Biochemist: A histidine, flanked by phenylalanine and proline in a loop, marks our site on an EfeO-type cupredoxin-like domain-containing protein from Brucellaceae.

The target sequence is: MRYVQAVTILAGLLIISVPAKAKTIEITVEKLAFSPQNIEANVGDVIEWNNKDPMQHTATVKGGWDILLPPRKVTRQVLKSPEAVKFYCRFHPDMIGMLTVKP

The starting nanobody is: QVQLQESGGGLVQPGGSLRLSCAASGFTFSDHEMNWVRQAPEKGLEWVSAIDAEEGRGYYKDSVKGRFTVSRDNAKNTLYLQMNSLKPEDAAQYYCAKPDVDYRDGGIYRGQGTQVTVSS

Co-folded model of the target and the binder:
């Protein structure tokens, strides 16, 4: 005997989790600075790196990801893993920021 | 291939001036942003100034703004840094630097540097 109510109770007991809509987080790169410098995000969120400078930058985690940021363009990055990292520009050593990615 | 040679460093008193030069070869100088970076003993590399290729516009770390002027002469493949009102905190080995977009090459090309010493 199959209980339709048992399937519904399992779904209710597990709480049907509506996936959180991924957020897009803009980080502006201008006058050799990241803005904001401290970012909180969740896995699945997308960073838009908006490079407003007329020069190339990077957003780089030592030992991790390295995103090239062409002049006057937006570059997108999907956040795939939890992490808490410092990022910097490889070309301009004092350009730094912090990113915390929660599950 | 990319070669950068800095010169013009020396010993000055506080408030003095120096003009640094950087001779560049091995790339199309006029197509590239150029940078000045510096390193004091026991400190990491510090960005000082940049000049873009598009308009020749200078950019400066806040602590040097108004005292330092970056410029370039594309006909001579030469980058300059005019340093005025020098302070003891400006004492460092100064390098001209070119961004290296190939991650495997460590990020920037730089020369051997030129020493700036500011003593009272």
């Amino acid at each position: 005997m199959r209980y339709v109510q048992a399937v519904t109770i399992l779904a209710g007991l597990l709480i049907i989790s509506v996936p959180a809509k991924a957020k897009t987080i803009e980080i502006t790169v201008e006058k050799l600075a990241f803005s904001p410098q401290n970012i909180e995000a969740n896995v699945g969120d997308v960073i838009e790196w908006n490079n407003k400078d007329p020069m190339q930058h990077t957003a780089t985690v030592k030992g991790g990801w390295d995103i090239l940021l062409p002049p006057r363009k937006v570059t997108r990055q999907v956040l795939k893993s939890p992490e808490a990292v410092k990022f910097y520009c490889r070309f301009h050593p004092d350009m730094i920021g912090m990113l915390t990615v929660k599950p | 291939q990319v070669q950068l040679q800095e010169s013009g460093g020396g010993l000055v008193q506080p408030g003095g001036s120096l003009r640094l030069s950087c001779a560049a070869s091995g790339f199309t100088f006029s197509d590239h942003e150029m940078n000045w970076v510096r390193q004091a003993p026991e400190k990491g590399l510090e960005w000082v100034s940049a000049i873009d290729a598009e308009e020749g516009r200078g950019y400066y770390k806040d602590s040097v703004k108004g005292r330092f002027t970056v410029s370039r002469d594309n006909a001579k493949n030469t980058l300059y840094l005019q340093m005025n009102s020098l302070k003891p905190e400006d004492a460092a080995q100064y390098y001209c630097a070119k961004p290296d977009v190939d991650y495997r090459d460590g990020g920037i090309y730089r020369g051997q540097g030129t020493q700036v010493t500011v003593s009272s």

With each chain numbered sequentially, how do they meet?

Structural biologist: Every structure and outcome here is computed, with no experiment behind it. That histidine, the target's His92, hydrogen-bonds with the binder's Glu33 and Asn35 in CDR1 and lies against framework Trp47. CDR2 covers the target's Leu32, Pro54 and Met55 and reaches Arg72, while CDR3 meets its Asp66, Arg90 and Phe91.

Biochemist: What does the binder swap Y103N mean for binding?

Structural biologist: Enhanced binding is predicted. In CDR3, Tyr103 rests against the target's Asp66 and Arg90, whereas Asn103 makes a backbone hydrogen bond with Arg90. The binder's Val101 also gains the target's Leu68, and Arg104 gains Gly64 and Asp66, so a smaller residue may let the loop settle. This candidate becomes the running best.

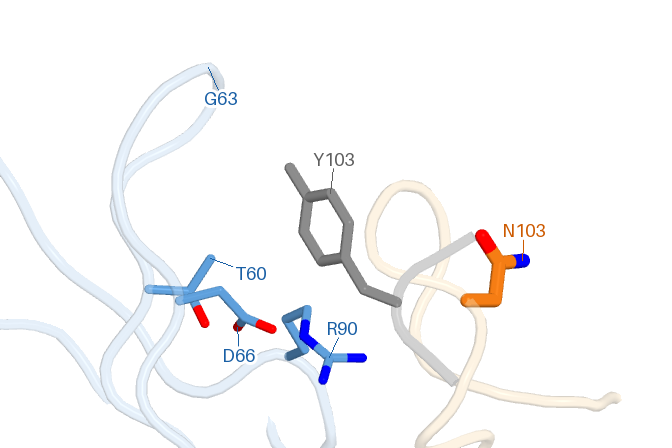
Y103N is shown with the old side chain gray, the new one orange, and target residues Thr60, Gly63, Asp66 and Arg90 blue. Each close-up shows one of several predicted models, with close polar atoms joined by dashes; the discussion ignores those that don't recur across predictions.

Biochemist: Is complex formation favoured or disfavoured by E33I with Y59W?

Structural biologist: Strongly disfavoured in the prediction, with no reliable pose. Isoleucine cannot replace Glu33's hydrogen bond to the target's His92, and tryptophan may crowd the Leu32, Pro54 and Met55 patch under CDR2's Tyr59. Either swap could be responsible.

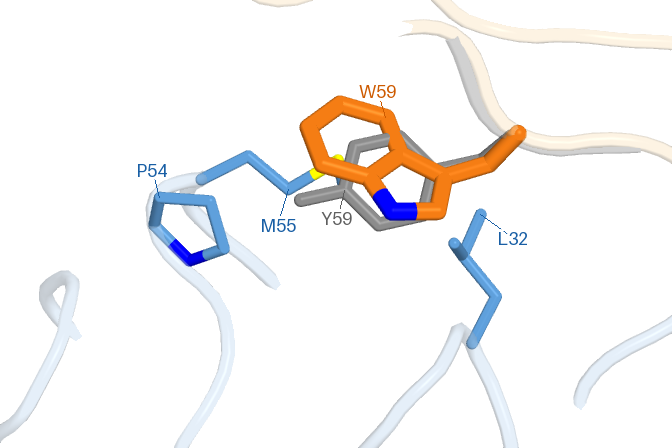
Y59W is laid onto the earlier pose beside the target's Leu32, Pro54 and Met55.

Biochemist: Does E33K with D52T improve complementarity?

Structural biologist: No, predicted binding worsens greatly, and the binder's placement becomes uncertain. Its Glu33 and Asp52 contact the target's Met55, His92 and Pro54 in the running best. Removing both acids while adding a positive charge may upset that arrangement.

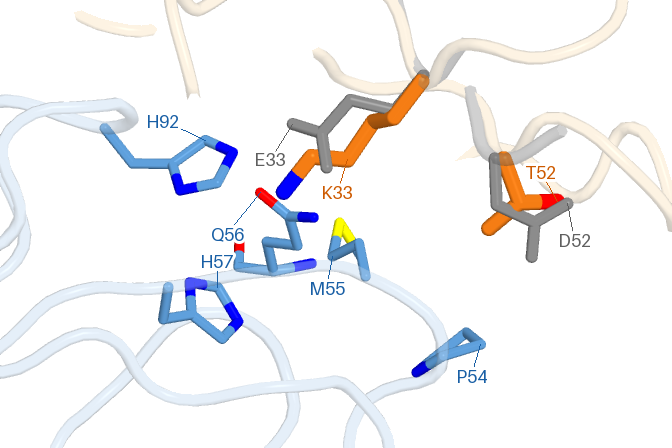
E33K and D52T are laid onto the earlier pose near the target's Pro54, Met55 and His92.

Biochemist: Explain what P99H with N103S does.

Structural biologist: It impairs modelled binding. His99, like the proline, lies against the target's Phe91, but Ser103 holds no lasting contact. Binder residues 100, 101 and 103 all lose backbone hydrogen bonds with the target's Arg90, suggesting a less suitable CDR3 shape.

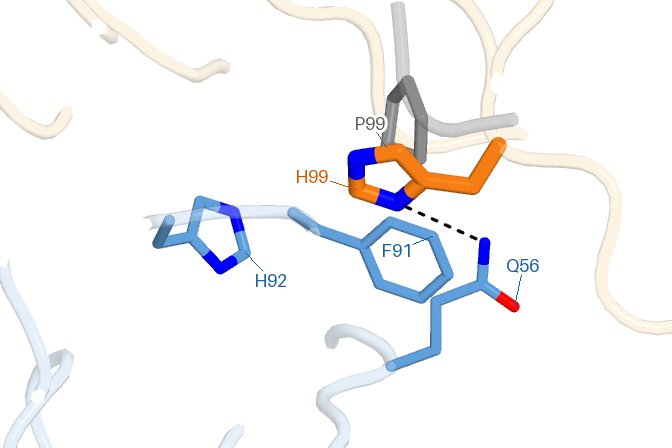
P99H is shown with the target's Gln56, Phe91 and His92.

Biochemist: True or false: with E54D and G107V, the candidate binds differently from the running best.

Structural biologist: True, it is predicted to bind far less well. The binder's Asp54 keeps the salt bridge to the target's Arg72, and Val107, like the glycine, only grazes Arg90. The binder's Val101 loses its Arg90 bond, while it and Glu33 gain the target's Gln56. These changes hardly explain so large a drop.

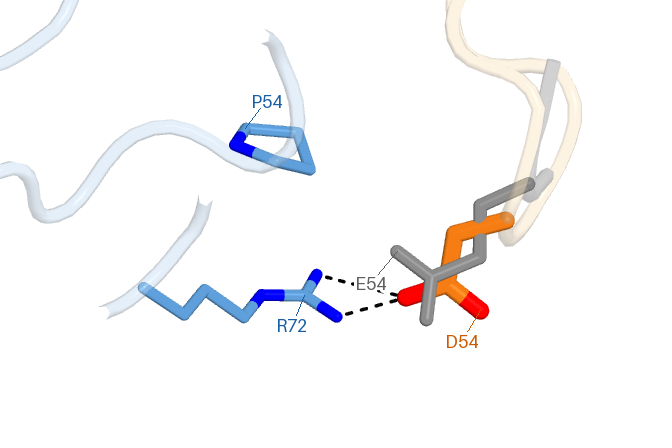
E54D is shown with the target's Pro54 and Arg72.

Biochemist: Does E33D with I108Y improve binding?

Structural biologist: Yes, by prediction. The binder's Asp33 stays against the target's Met55 and trades the His92 hydrogen bond for one to Gln56's backbone. In CDR3, Tyr108 hydrogen-bonds to the backbone of the target's Phe91, where isoleucine offers only packing. CDR2 also gains contacts on the target's Pro54 and Met55, though Tyr59 leaves Pro54. Both swaps carry forward.

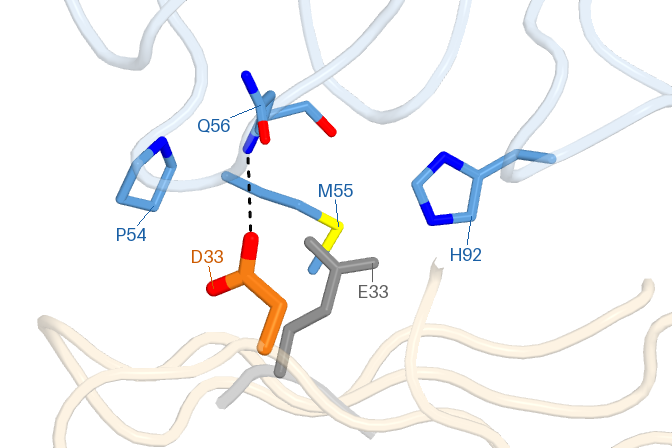
E33D is shown with the target's Pro54, Met55, Gln56 and His92.

Biochemist: Summarise the consequence of D52M.

Structural biologist: Greatly reduced binding is expected. The binder's Asp52 fits against the target's Pro54 and Met55, but methionine merely brushes Pro54. The pose moves, and the binder's Asp33 loses both its contacts. The longer, uncharged chain probably fits poorly here.

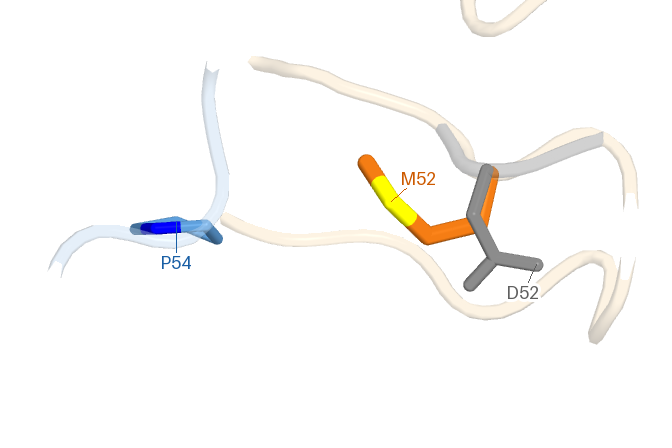
D52M is shown by the target's Pro54, with the old binder laid onto the new pose.

Biochemist: Do V101T and D105F favour or disfavour the complex?

Structural biologist: They favour it in the model. The binder's Asp105 scarcely reaches the target, whereas Phe105 lies across its Thr60, Gly64, Trp65 and Asp66, with a backbone hydrogen bond to Asp66. Thr101 keeps the target's Phe91 and exchanges Leu68 and Arg90 for Gln56. The binder's Gly106 replaces Asn103 in bonding to Arg90, and Arg104 loses a salt bridge to Asp66. Both swaps join the running best.

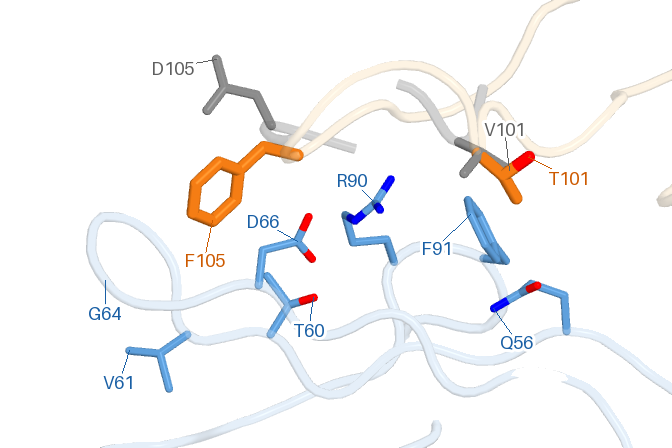
V101T and D105F are shown with target residues including Gln56, Thr60, Asp66 and Phe91.

Biochemist: Does F105D alone improve the fit?

Structural biologist: No, computed binding worsens. Aspartate gives up the ring's whole patch, although the binder's Asn103 regains the target's Arg90. This isolates a benefit from Phe105, plausibly because it buries surface where an acid would face the target's acidic Asp66.

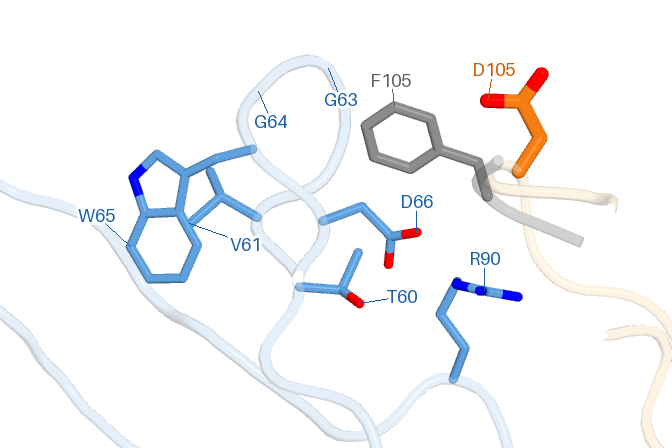
F105D is shown with target residues including Thr60, Gly64, Trp65 and Asp66.

Biochemist: What does G107S do to binding?

Structural biologist: It leaves predicted binding about unchanged. Either residue at this CDR3 position only skims the target's Arg90 and Phe91. The binder's Arg104 loses its bond to the target's Gly64 at little apparent cost. Glycine stays.

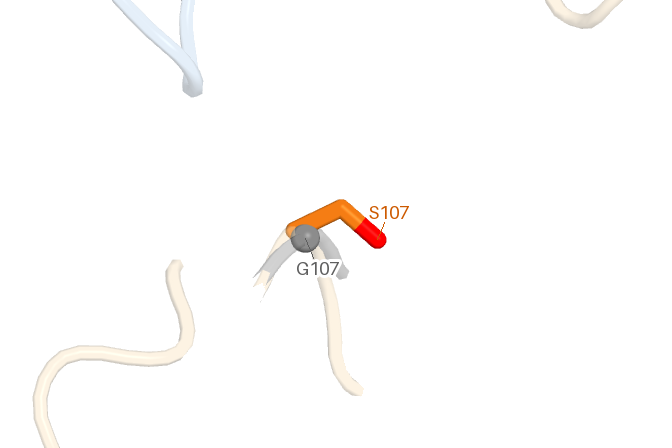
G107S is shown with no target residue close enough to draw.

Biochemist: True or false: E55Q changes how well the nanobody binds.

Structural biologist: False, it is expected to bind about as well. In CDR2, Glu55 touches the target's Pro54 and pairs with Arg72, and glutamine keeps neither contact. Perhaps the binder's neighbouring Glu54 is partner enough for that arginine. The running best keeps Glu55.

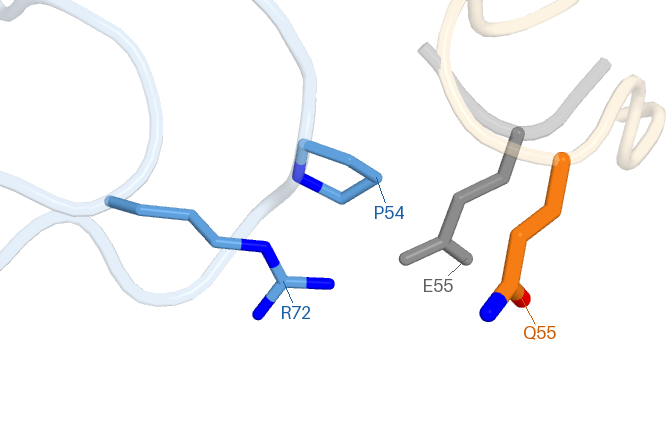
E55Q is shown with the target's Pro54 and Arg72.

Biochemist: Does E55D improve binding?

Structural biologist: No, it makes predicted binding far worse. Aspartate loses the same contacts, but now the binder repositions, with Asp33 leaving the target's Met55 and Gln56, and Asn35 leaving His92. Since glutamine is tolerated, the missing salt bridge seems insufficient explanation. Side-chain length may matter more than charge.

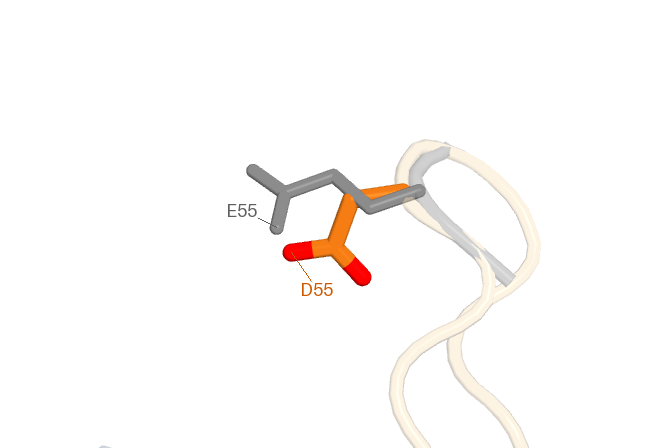
E55D is shown with the old binder laid onto the new pose and no target residue close enough to draw.

Biochemist: Sum up the effect of D33L with Y108V.

Structural biologist: Sharply reduced binding is predicted, without a dependable pose. The binder's Asp33 and Tyr108 hydrogen-bond to the target's backbone at Gln56 and Phe91. Neither hydrocarbon side chain can do that, though their separate costs are unknown.

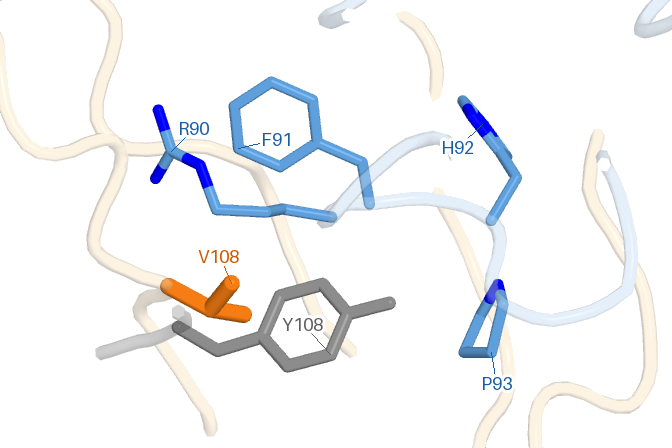
Y108V is shown with the target's Arg90, Phe91, His92 and Pro93.

Biochemist: Is the complex favoured or disfavoured by P99M with F105D?

Structural biologist: Heavily disfavoured, as modelled. The binder's Met99 keeps the target's Phe91 and adds Gln56, while Asp105 again abandons the ring's patch. The drop exceeds that of F105D alone, suggesting that proline's rigidity helps shape CDR3.

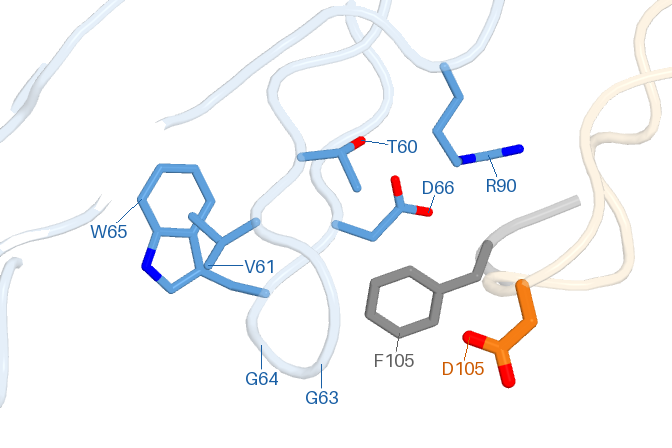
F105D is shown near the target's Thr60, Gly64, Trp65 and Asp66.

Biochemist: Does D52W make the surfaces more complementary?

Structural biologist: No, computed binding is much worse, and no convincing placement emerges. Tryptophan is probably too bulky for the spot where the binder's Asp52 meets the target's Pro54 and Met55, consistent with the methionine result.

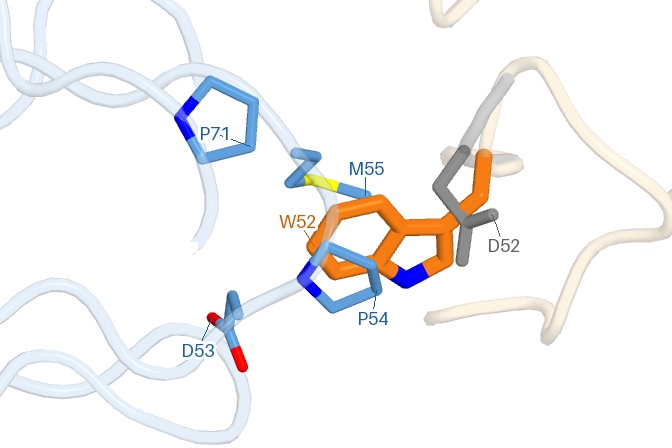
D52W is laid onto the earlier pose beside the target's Asp53, Pro54, Met55 and Pro71.

Biochemist: Explain the effect of T101V with F105Y.

Structural biologist: The pair impairs predicted binding. The binder's Val101 recovers the target's Leu68 and Arg90 in place of Gln56, but Tyr105 leaves phenylalanine's patch and only grazes Arg90. The added hydroxyl may be hard to accommodate, although this candidate doesn't isolate it.

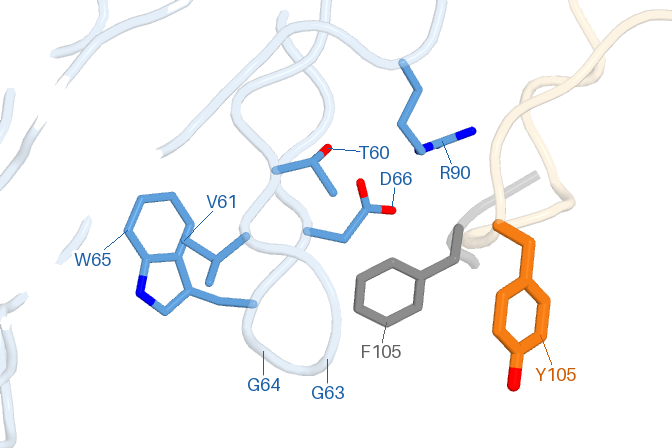
F105Y is shown with target residues including Thr60, Trp65, Asp66 and Arg90.

Biochemist: True or false: with Y108I, binding differs from the running best.

Structural biologist: True, it is predicted to be weaker. The binder's Ile108 still touches the target's Phe91 but cannot hydrogen-bond to its backbone, and a few contacts elsewhere rearrange. That supports a contribution from Tyr108 itself, probably through its hydroxyl.

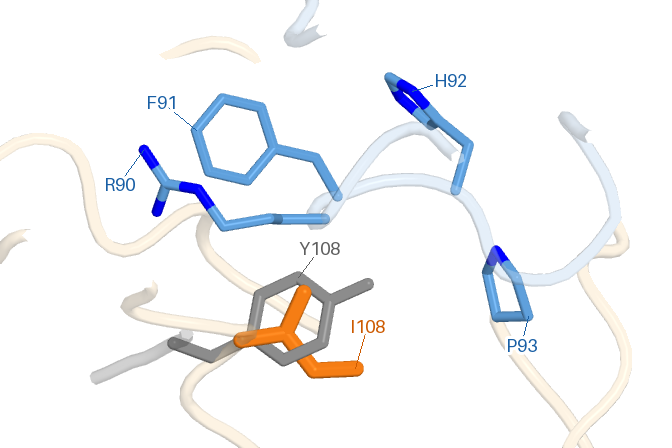
Y108I is shown with the target's Arg90, Phe91, His92 and Pro93.

Biochemist: Does D33E with F105S improve binding?

Structural biologist: No, modelled binding worsens. The binder's Glu33 keeps the target's Met55 and Gln56 and adds His92, but Ser105 finds no stable partner. The binder's Glu55 and Asp100 also lose contacts. Losing the ring is a likely cause, given F105D.

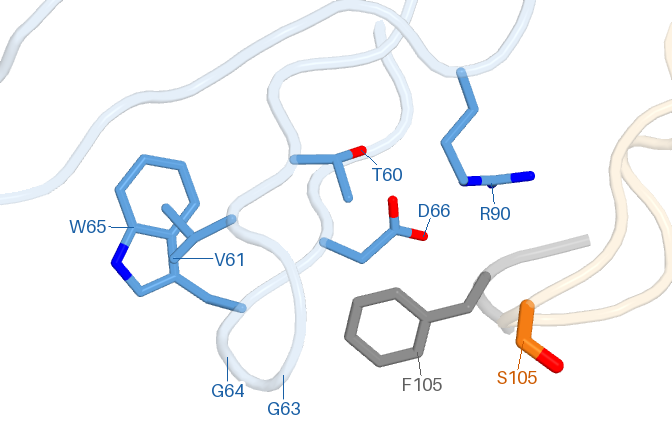
F105S is shown with target residues including Thr60, Gly64, Trp65 and Asp66.

Biochemist: What is the consequence of E55D with G106Y?

Structural biologist: Greatly reduced binding is predicted, with no trustworthy pose. The binder's Gly106 makes a backbone hydrogen bond with the target's Arg90, which a bulky ring might disturb. However, E55D is already very damaging alone, so tyrosine's share is unclear.

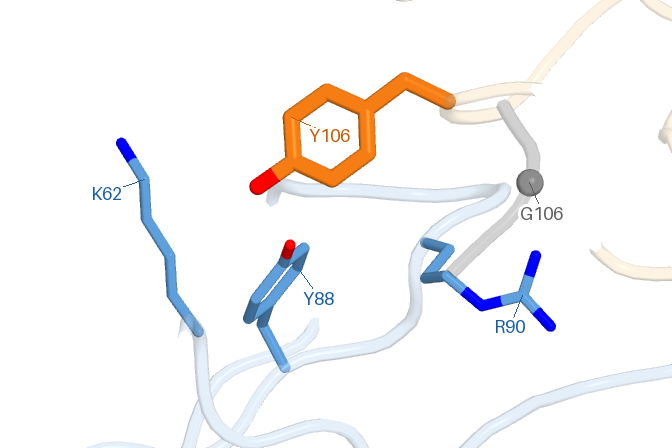
G106Y is laid onto the earlier pose near the target's Lys62, Tyr88 and Arg90.

Biochemist: Which candidate is best overall?

Structural biologist: The one carrying E33D, V101T, Y103N, D105F and I108Y. It has a confidently modelled interface and is predicted to bind far better than the start.

Its sequence is: QVQLQESGGGLVQPGGSLRLSCAASGFTFSDHDMNWVRQAPEKGLEWVSAIDAEEGRGYYKDSVKGRFTVSRDNAKNTLYLQMNSLKPEDAAQYYCAKPDTDNRFGGYYRGQGTQVTVSS

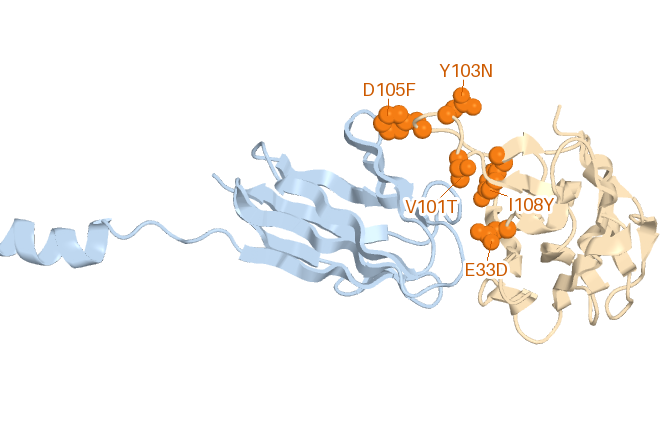
The whole final complex is shown with the target pale blue, the binder pale orange, and side chains that differ from the start as orange spheres.

Biochemist: So what does this target want from a binder?

Structural biologist: In CDR3, the predictions favour phenylalanine at 105, covering the target's Thr60 and Gly64 to Asp66, and tyrosine at 108, bonding to Phe91's backbone. They prefer asparagine to tyrosine at binder position 103 and appear to favour proline at 99, in a loop whose backbone engages the target's Arg90.

Around the target's Pro54 and Met55, they favour a compact aspartate at binder position 52 and the length of glutamate or glutamine at 55. An acid at 33 looks suitable, though that position never changes alone. The binder's Asn35, Trp47 and Tyr59 complete the cover of the target's His92, Leu32 and Met55, while its Glu54 and Lys61 pair with the target's Arg72 and Asp94.

The predictions argue against bulk at binder position 52, aspartate at 55, and giving up Phe105 or Tyr108. More tentatively, they discourage hydrophobic or positive side chains at 33.